# A nanobody against the UPF0235 protein DCR71_04990

Target, the Dehalococcoidia protein DCR71_04990 or possibly one domain of it: MPLDLQNTDESHAKIAVQITPSASKNEVIGMQNDVLRIKISAPPVKGKANKELIDYLSHLLGISKDRLDIIKGHTSKNKLISIEGLSKISVLEKILSDTTR

Starting nanobody: QVQLQESGGGLVQAGGSLRLSCAASGTIDRIALSGWYRQAPGKEREFVATINRKGNTVYADSVKGRFTISRDNAKNTVYLQMNSLKPEDTAVYYCAVRVRYGPNSYILRTYWGQGTQVTVSS

A model of the two together, with the target as the first chain:
Amino acid sequence: MPLDLQNTDESHAKIAVQITPSASKNEVIGMQNDVLRIKISAPPVKGKANKELIDYLSHLLGISKDRLDIIKGHTSKNKLISIEGLSKISVLEKILSDTTR
Amino acid sequence: QVQLQESGGGLVQAGGSLRLSCAASGTIDRIALSGWYRQAPGKEREFVATINRKGNTVYADSVKGRFTISRDNAKNTVYLQMNSLKPEDTAVYYCAVRVRYGPNSYILRTYWGQGTQVTVSS
């Protein structure tokens, strides 16, 4: 894992998300009360929604899936996601730039 | 090419309010985010607030509850309403827009305004 020269105090961003599973497509809805709301196209069974969430975030951020982890809320719609090597602000800006459909 | 024009800075007493404006012109169709940053003397430029095209916002912790970012799509203008101002808010405030290189690009180019001075006296 290479050391990022940006901000080491923010090397692991932690983002609160609320997912809505079984949606027709993956979609970032936006921020509400400091929680990022995301529709996920996978059902909430056998970890499928969690895998799809990680795949989707990996795509949006342009980073490898091993840099993403669900650290709380594995069985809940309300989850805490850890992102290695990016600041919280950088993560949120990248994710929110894709809500302009 | 995006051009930004800030206005609304000035001198205000602690506890007061100011409203900053940032009008964008040029090739504005790919603006994904619009926001405000600030730089106090001797400090690094720091994030203040950003807003996307749907109206979703992010704030620095130091300004949450006191500052509100908003936008007027018809005027291509972004505002920062600053309430309960403190001397620590004294800085040059910069408008910034983040523009996508292409429809599916993760890469954003940032355009900056020239800045507007905000001075909060005690």

The site centered on a target helix bearing Ile89, Leu92, Glu93, Leu96 and Ser97. Around it lay the tail beginning at Asp98, a patch near Leu60, and a strand from Glu27 to Met31. All three of the nanobody's binding loops (CDRs) met the target. From the nanobody framework, Tyr37 hydrogen-bonded to target Glu93, Phe47 rested on target Ile89, and Lys64 formed a salt bridge with target Asp34.

All structures and binding effects described here were computed, not measured. Each variant was compared with its parent, the best design up to that point. Mutated residues belong to the nanobody, and the partners they touch belong to the target. Numbering is sequential along each chain and follows no antibody scheme.

## Leu33→Asn and Thr57→Phe

Leu33 in CDR1 lay against Glu93, Leu96 and Ser97, while Thr57 in CDR2 only grazed Met31. The variant ranked lower and had no reliable binding geometry. A polar amide probably made a poor neighbor for target Leu96, although the added bulk at position 57 may also have mattered.

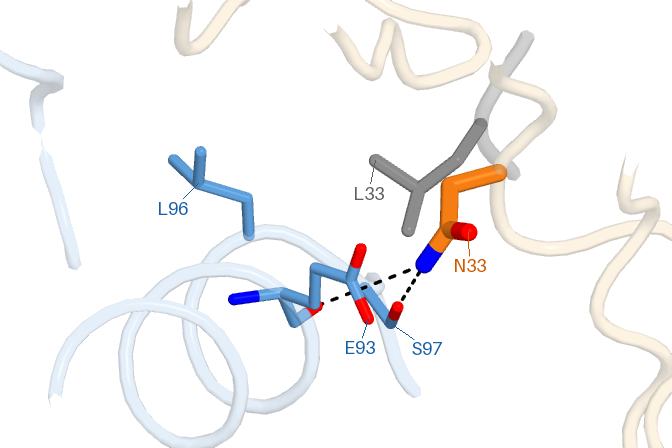
Leu33→Asn beside Glu93, Leu96 and Ser97, with the old side chain in gray, the new one in orange and target residues in blue. The close-ups each come from a single predicted structure, whose polar contacts are dashed; the text counts only contacts that most of the models share.

## Arg100→Gly and Tyr106→Arg

In CDR3, Arg100 hydrogen-bonded to Ser97 and formed a salt bridge with Asp98. Tyr106 hydrogen-bonded to His59 and covered Leu60 and Gly62. Predicted affinity fell sharply, and the nanobody could not be placed with confidence. Glycine could supply none of the arginine's side-chain bonds, and position 106 brought charge to a partly nonpolar patch. Either might have been responsible.

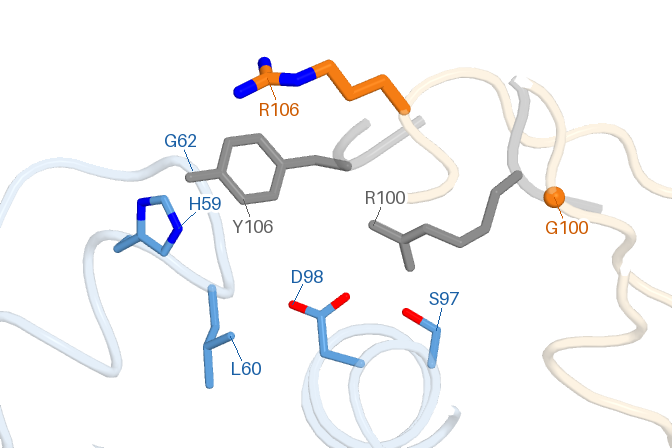
Arg100→Gly and Tyr106→Arg, overlaid on the parent's pose, with target His59, Leu60, Gly62, Ser97 and Asp98.

## Ala32→Ser and Leu108→Thr

Ala32 in CDR1 sat against Ser97, which Leu108 in CDR3 just brushed. The pair was predicted to destabilize the complex greatly, leaving its arrangement uncertain. Both mutations put hydroxyl groups in place of nonpolar side chains, perhaps costing hydration without gaining a well-aligned hydrogen bond.

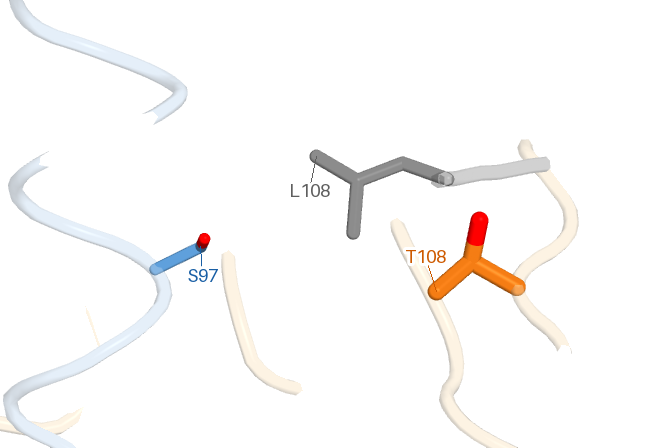
Leu108→Thr near target Ser97, overlaid on the parent's pose.

## Asn56→Ile and Tyr106→Phe

Asn56 in CDR2 touched only Leu96, while Tyr106 combined ring contacts with its hydrogen bonds to His59. Predicted affinity increased, and this variant became the parent.

The nanobody shifted on the target. Ile56 reached Val28, Ile29 and Gly30 as well as Leu96, plausibly filling a nonpolar space between strand and helix. Phe106 kept the ring contacts without the hydrogen bonds. The gain, which could not be assigned to either mutation alone, came even though nanobody Arg53 left target Thr100 and nanobody Asp61 approached the like-charged target Asp34.

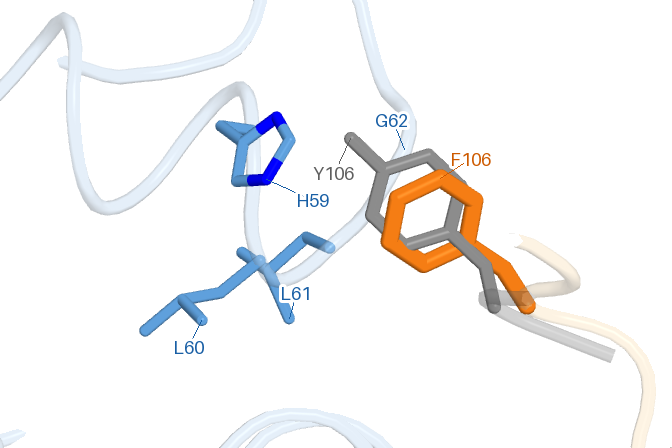
Tyr106→Phe beside target His59, Leu60, Leu61 and Gly62.

## Phe106→Leu

The Phe106 ring lay across His59, Leu60 and Gly62. With leucine there, predicted affinity was essentially unchanged, and the parent was kept. Leu106 only skimmed His59, Gly62 and Asp98, while nanobody Lys54 gained a hydrogen bond to the backbone of target Val28. The ring appeared dispensable, though that new bond may have offset a loss.

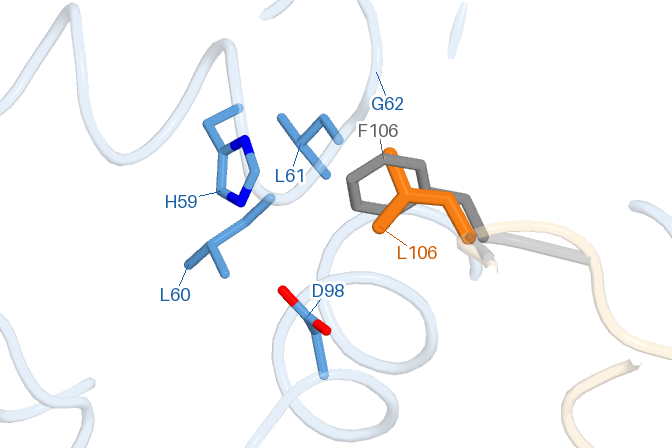
Phe106→Leu with target His59, Leu60, Leu61, Gly62 and Asp98.

## Ala32→Gly and Leu33→Phe

These CDR1 neighbors both touched Ser97, and Leu33 also met Glu93 and Leu96. The variant ranked far lower, with no dependable model of the complex. Phenylalanine may have been too large to lie against the helix, while glycine removed a methyl group and could have loosened the loop.

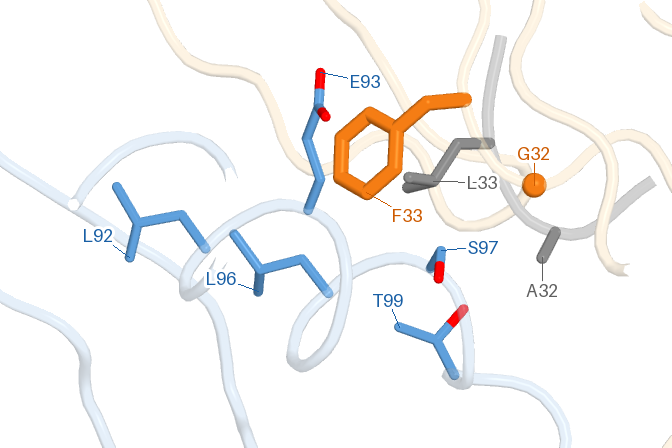
Ala32→Gly and Leu33→Phe facing target Leu92, Glu93, Leu96, Ser97 and Thr99.

## Ile56→Tyr

Ile56 spanned Val28, Ile29, Gly30 and Leu96. Tyrosine was expected to hurt binding badly, and no clear pose emerged. Its long ring and polar tip probably could not be accommodated where a compact aliphatic group had fitted.

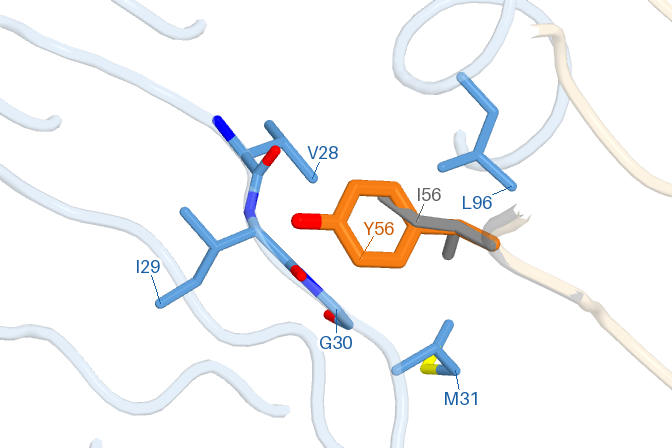
Ile56→Tyr, overlaid on the parent's pose, near target Val28 to Met31 and Leu96.

## Ile28→Thr and Ile56→Asn

Ile28 in CDR1 had no persistent partner, whereas Ile56 bridged the target's strand and helix. Predicted affinity dropped steeply, and the binding mode became uncertain. Restoring the original asparagine likely sacrificed nonpolar contact, consistent with Ile56 having contributed to the earlier gain. An effect of Thr28 on the shape of CDR1 could not be excluded.

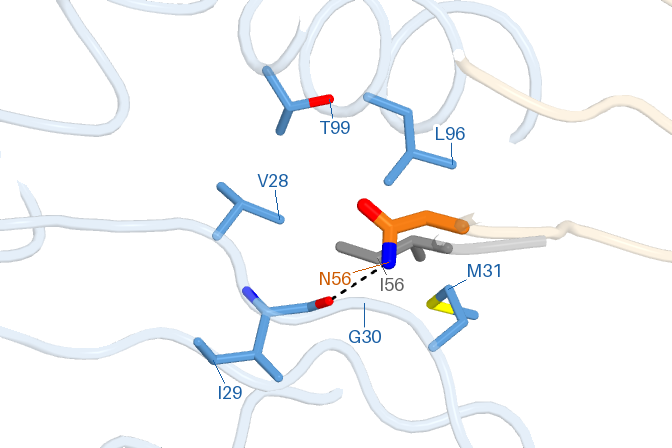
Ile56→Asn among target Val28 to Met31, Leu96 and Thr99.

## Asn52→Gly

Asn52 in CDR2 rested against Leu96 and hydrogen-bonded to its backbone. Glycine was predicted to destabilize the complex severely, and the model gave no trustworthy placement. The amide had probably anchored CDR2 to the end of the helix, a role that glycine had no side chain to fill.

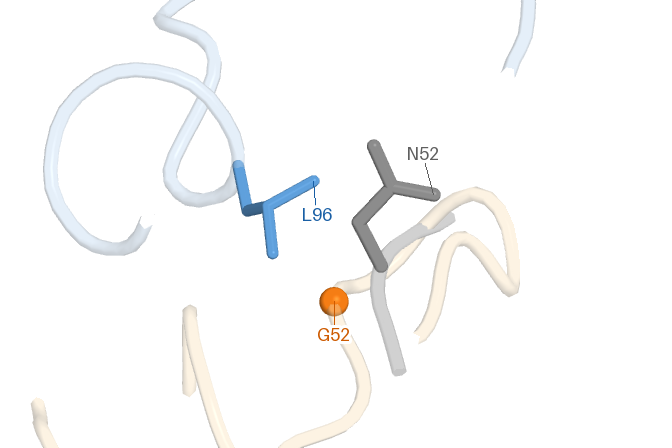
Asn52→Gly next to target Leu96.

## Lys54→Glu and Leu108→Gln

Lys54 in CDR2 made a salt bridge with Glu27 and a hydrogen bond to the backbone of Thr100. Leu108 leaned on Ser97. This variant ranked far below the parent and lacked a well-defined pose. Reversing the charge near target Glu27 would be expected to turn attraction into repulsion, but the polar substitution at 108 may have shared the blame.

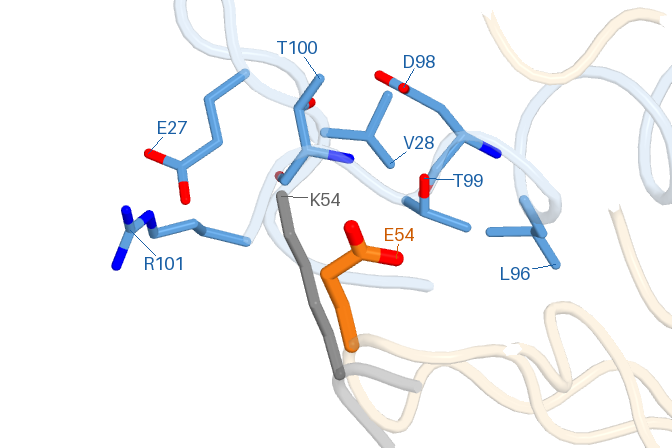
Lys54→Glu, overlaid on the parent's pose, with target Glu27, Val28, Leu96 and Asp98 to Arg101.

## Val58→Leu

Val58 in CDR2 made only glancing contact with Met31, Ile89, Leu92 and Leu96. Leucine was predicted to stabilize the complex and was carried forward. It settled against Leu92 and Leu96, suggesting that one extra carbon closed a gap over the helix's hydrophobic face. Elsewhere, nanobody Arg98 gained contact with target Leu3, and nanobody Arg100 drew against target Ser97.

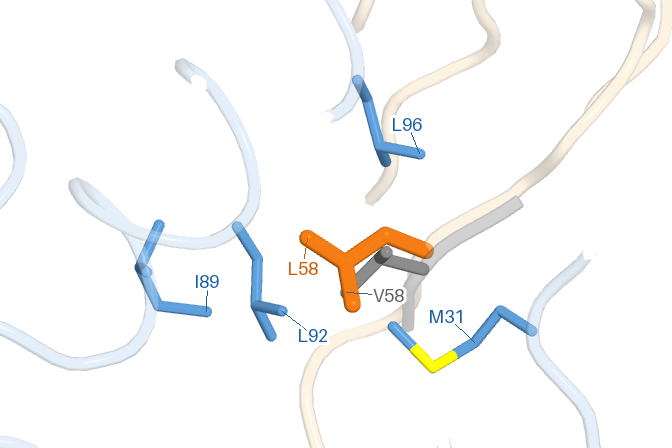
Val58→Leu facing target Met31, Ile89, Leu92 and Leu96.

## Leu33→Arg

Leu33 still lay against Glu93, Leu96 and Ser97. With arginine in its place, predicted affinity decreased greatly and no convincing complex formed in the model. Although target Glu93 offered an opposite charge, the position apparently needed a nonpolar group of moderate size. That reading also fitted the paired variants carrying asparagine and phenylalanine there.

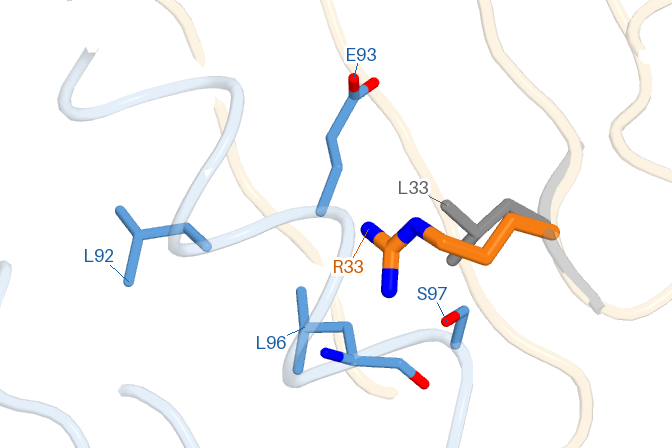
Leu33→Arg, overlaid on the parent's pose, near target Leu92, Glu93, Leu96 and Ser97.

## Ile56→Phe

In the new parent, Ile56 touched Val28 through Met31 and Leu96. The phenylalanine variant ranked lower. Its ring retained Ile29, Gly30 and Leu96 but lost Val28 and Met31. Nanobody Leu58, Arg98 and Arg100 each lost a contact too, although nanobody Phe106 regained target His59 and Leu60. Together with the tyrosine result, this suggested that shape mattered here as well as hydrophobicity.

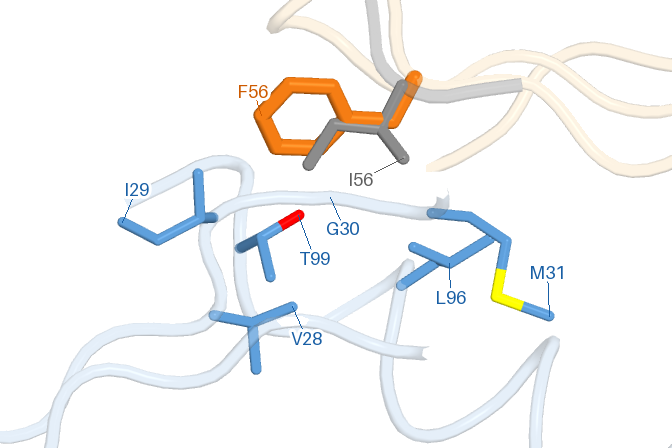
Ile56→Phe among target Val28 to Met31, Leu96 and Thr99.

## Arg98→Trp

Arg98 in CDR3 formed a salt bridge with Glu93 and touched Leu3. Predicted affinity fell a long way, and the nanobody's position was left in doubt. Tryptophan removed the charge that complemented target Glu93, and its rigid rings may also have crowded the interface.

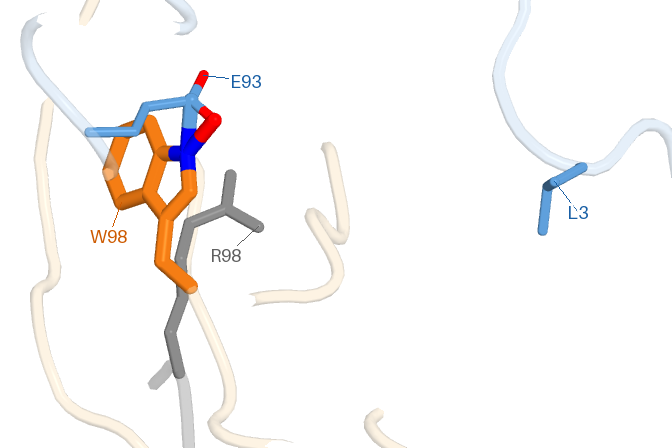
Arg98→Trp near target Leu3 and Glu93.

## Arg98→Lys and Phe106→Ala

Arg98 paired with Glu93 and met Leu3. Phe106 now rested on Gly62 and made a backbone hydrogen bond to Lys94. Together the mutations were expected to help binding, and the variant became the parent.

Lys98 gave up Leu3 but kept the salt bridge and lay snugly along Glu93. Ala106 preserved the backbone bond and touched Leu61. The smaller side chains may have let CDR3 seat more closely, though their separate contributions were unknown.

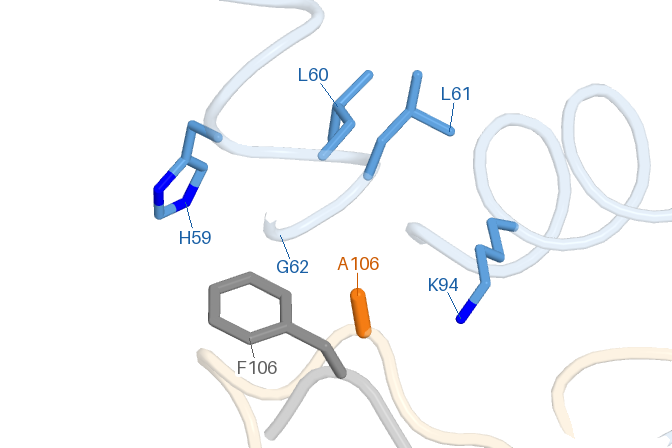
Phe106→Ala with target His59 to Gly62 and Lys94.

## Arg100→Tyr

Arg100 pressed against Ser97 and hydrogen-bonded to it. Predicted affinity decreased with tyrosine, which made only a hydrogen bond to the Ser97 backbone. Nanobody Lys98 also lost its salt bridge and contact with target Glu93, and nanobody Ala106 left target Leu61. The stiff ring seemed to have unsettled other parts of CDR3.

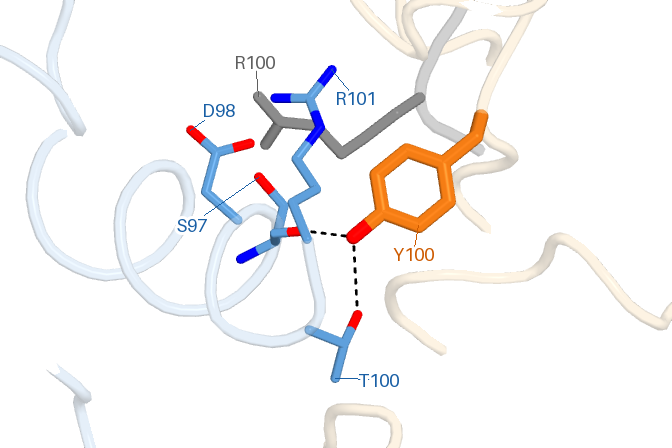
Arg100→Tyr, with the parent overlaid on the variant's pose, near target Ser97, Asp98, Thr100 and Arg101.

## Leu108→Phe

By this stage, Leu108 nestled against Glu93, Lys94 and Ser97. Phenylalanine ranked much lower. It kept Lys94 and Ser97 but lost Glu93, while nanobody Arg100 gained a hydrogen bond to the backbone of target Ser97. A poorer fit to the helix was plausible, but these modest contact changes did not explain so large a decline.

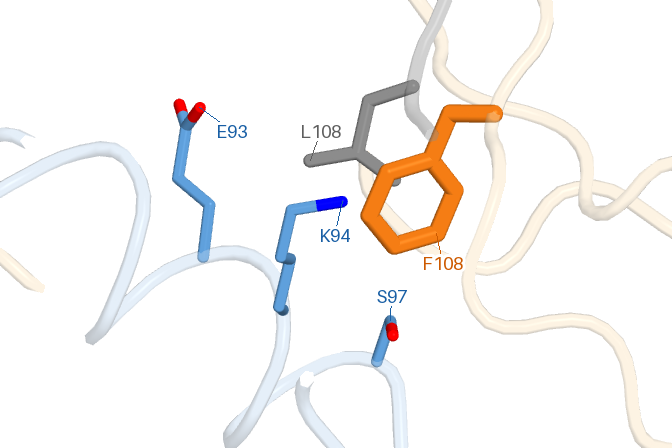
Leu108→Phe against target Glu93, Lys94 and Ser97.

## Asn52→Phe

Asn52 still touched Leu96 and bonded to its backbone. The mutation was predicted to destabilize the complex heavily, and no pose could be assigned with confidence. Neither phenylalanine nor the earlier glycine could make that side-chain hydrogen bond, so its loss offered one explanation for both results.

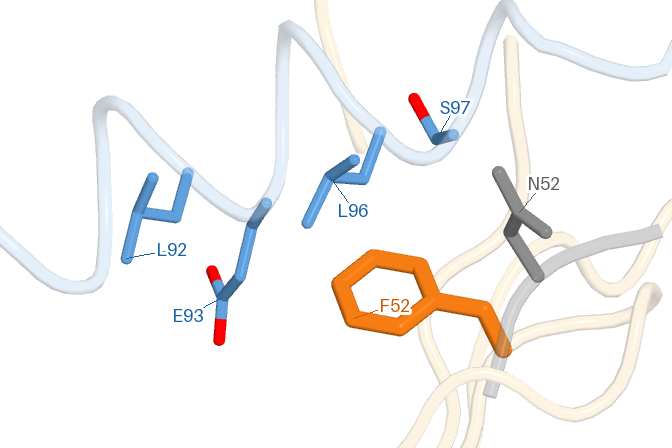
Asn52→Phe beside target Leu92, Glu93, Leu96 and Ser97.

## The final design

The best design differed from the start by Asn56→Ile, Val58→Leu, Arg98→Lys and Tyr106→Ala, the last by way of phenylalanine. It ranked far higher than the starting nanobody, and its interface was predicted with confidence.

Final nanobody: QVQLQESGGGLVQAGGSLRLSCAASGTIDRIALSGWYRQAPGKEREFVATINRKGITLYADSVKGRFTISRDNAKNTVYLQMNSLKPEDTAVYYCAVKVRYGPNSAILRTYWGQGTQVTVSS

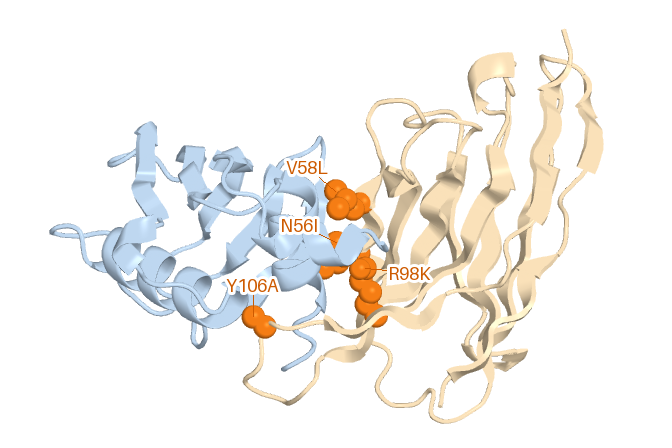
The final complex, with the target in pale blue, the nanobody in pale orange and the side chains that differ from the start as orange spheres.

## What this target wants from a binder

The predictions favored well-fitted aliphatic side chains around target Leu92 and Leu96: leucine at nanobody positions 33 and 58, and isoleucine at 56, reaching across to the strand. Leucine was also preferred at 108, against target Glu93, Lys94 and Ser97.

Among polar contacts, they favored asparagine at 52 for the backbone of target Leu96, a positive charge at 98 for target Glu93, and arginine at 100 for target Ser97. Nanobody Ala32 and Lys54, the latter paired with target Glu27, seemed worth keeping, though each was changed only alongside another mutation. Position 106 was more permissive and needed no ring. The framework contacts from Tyr37, Phe47 and Lys64 persisted but were never tested.

The predictions disfavored aromatic replacements at 52, 56, 98, 100 and 108, glycine at 52, and arginine at 33. Paired variants also cautioned against polar groups at 33, 56 and 108. Overall, they favored nonpolar side chains sized to the available space, with the hydrogen bonds and salt bridges along the helix kept intact.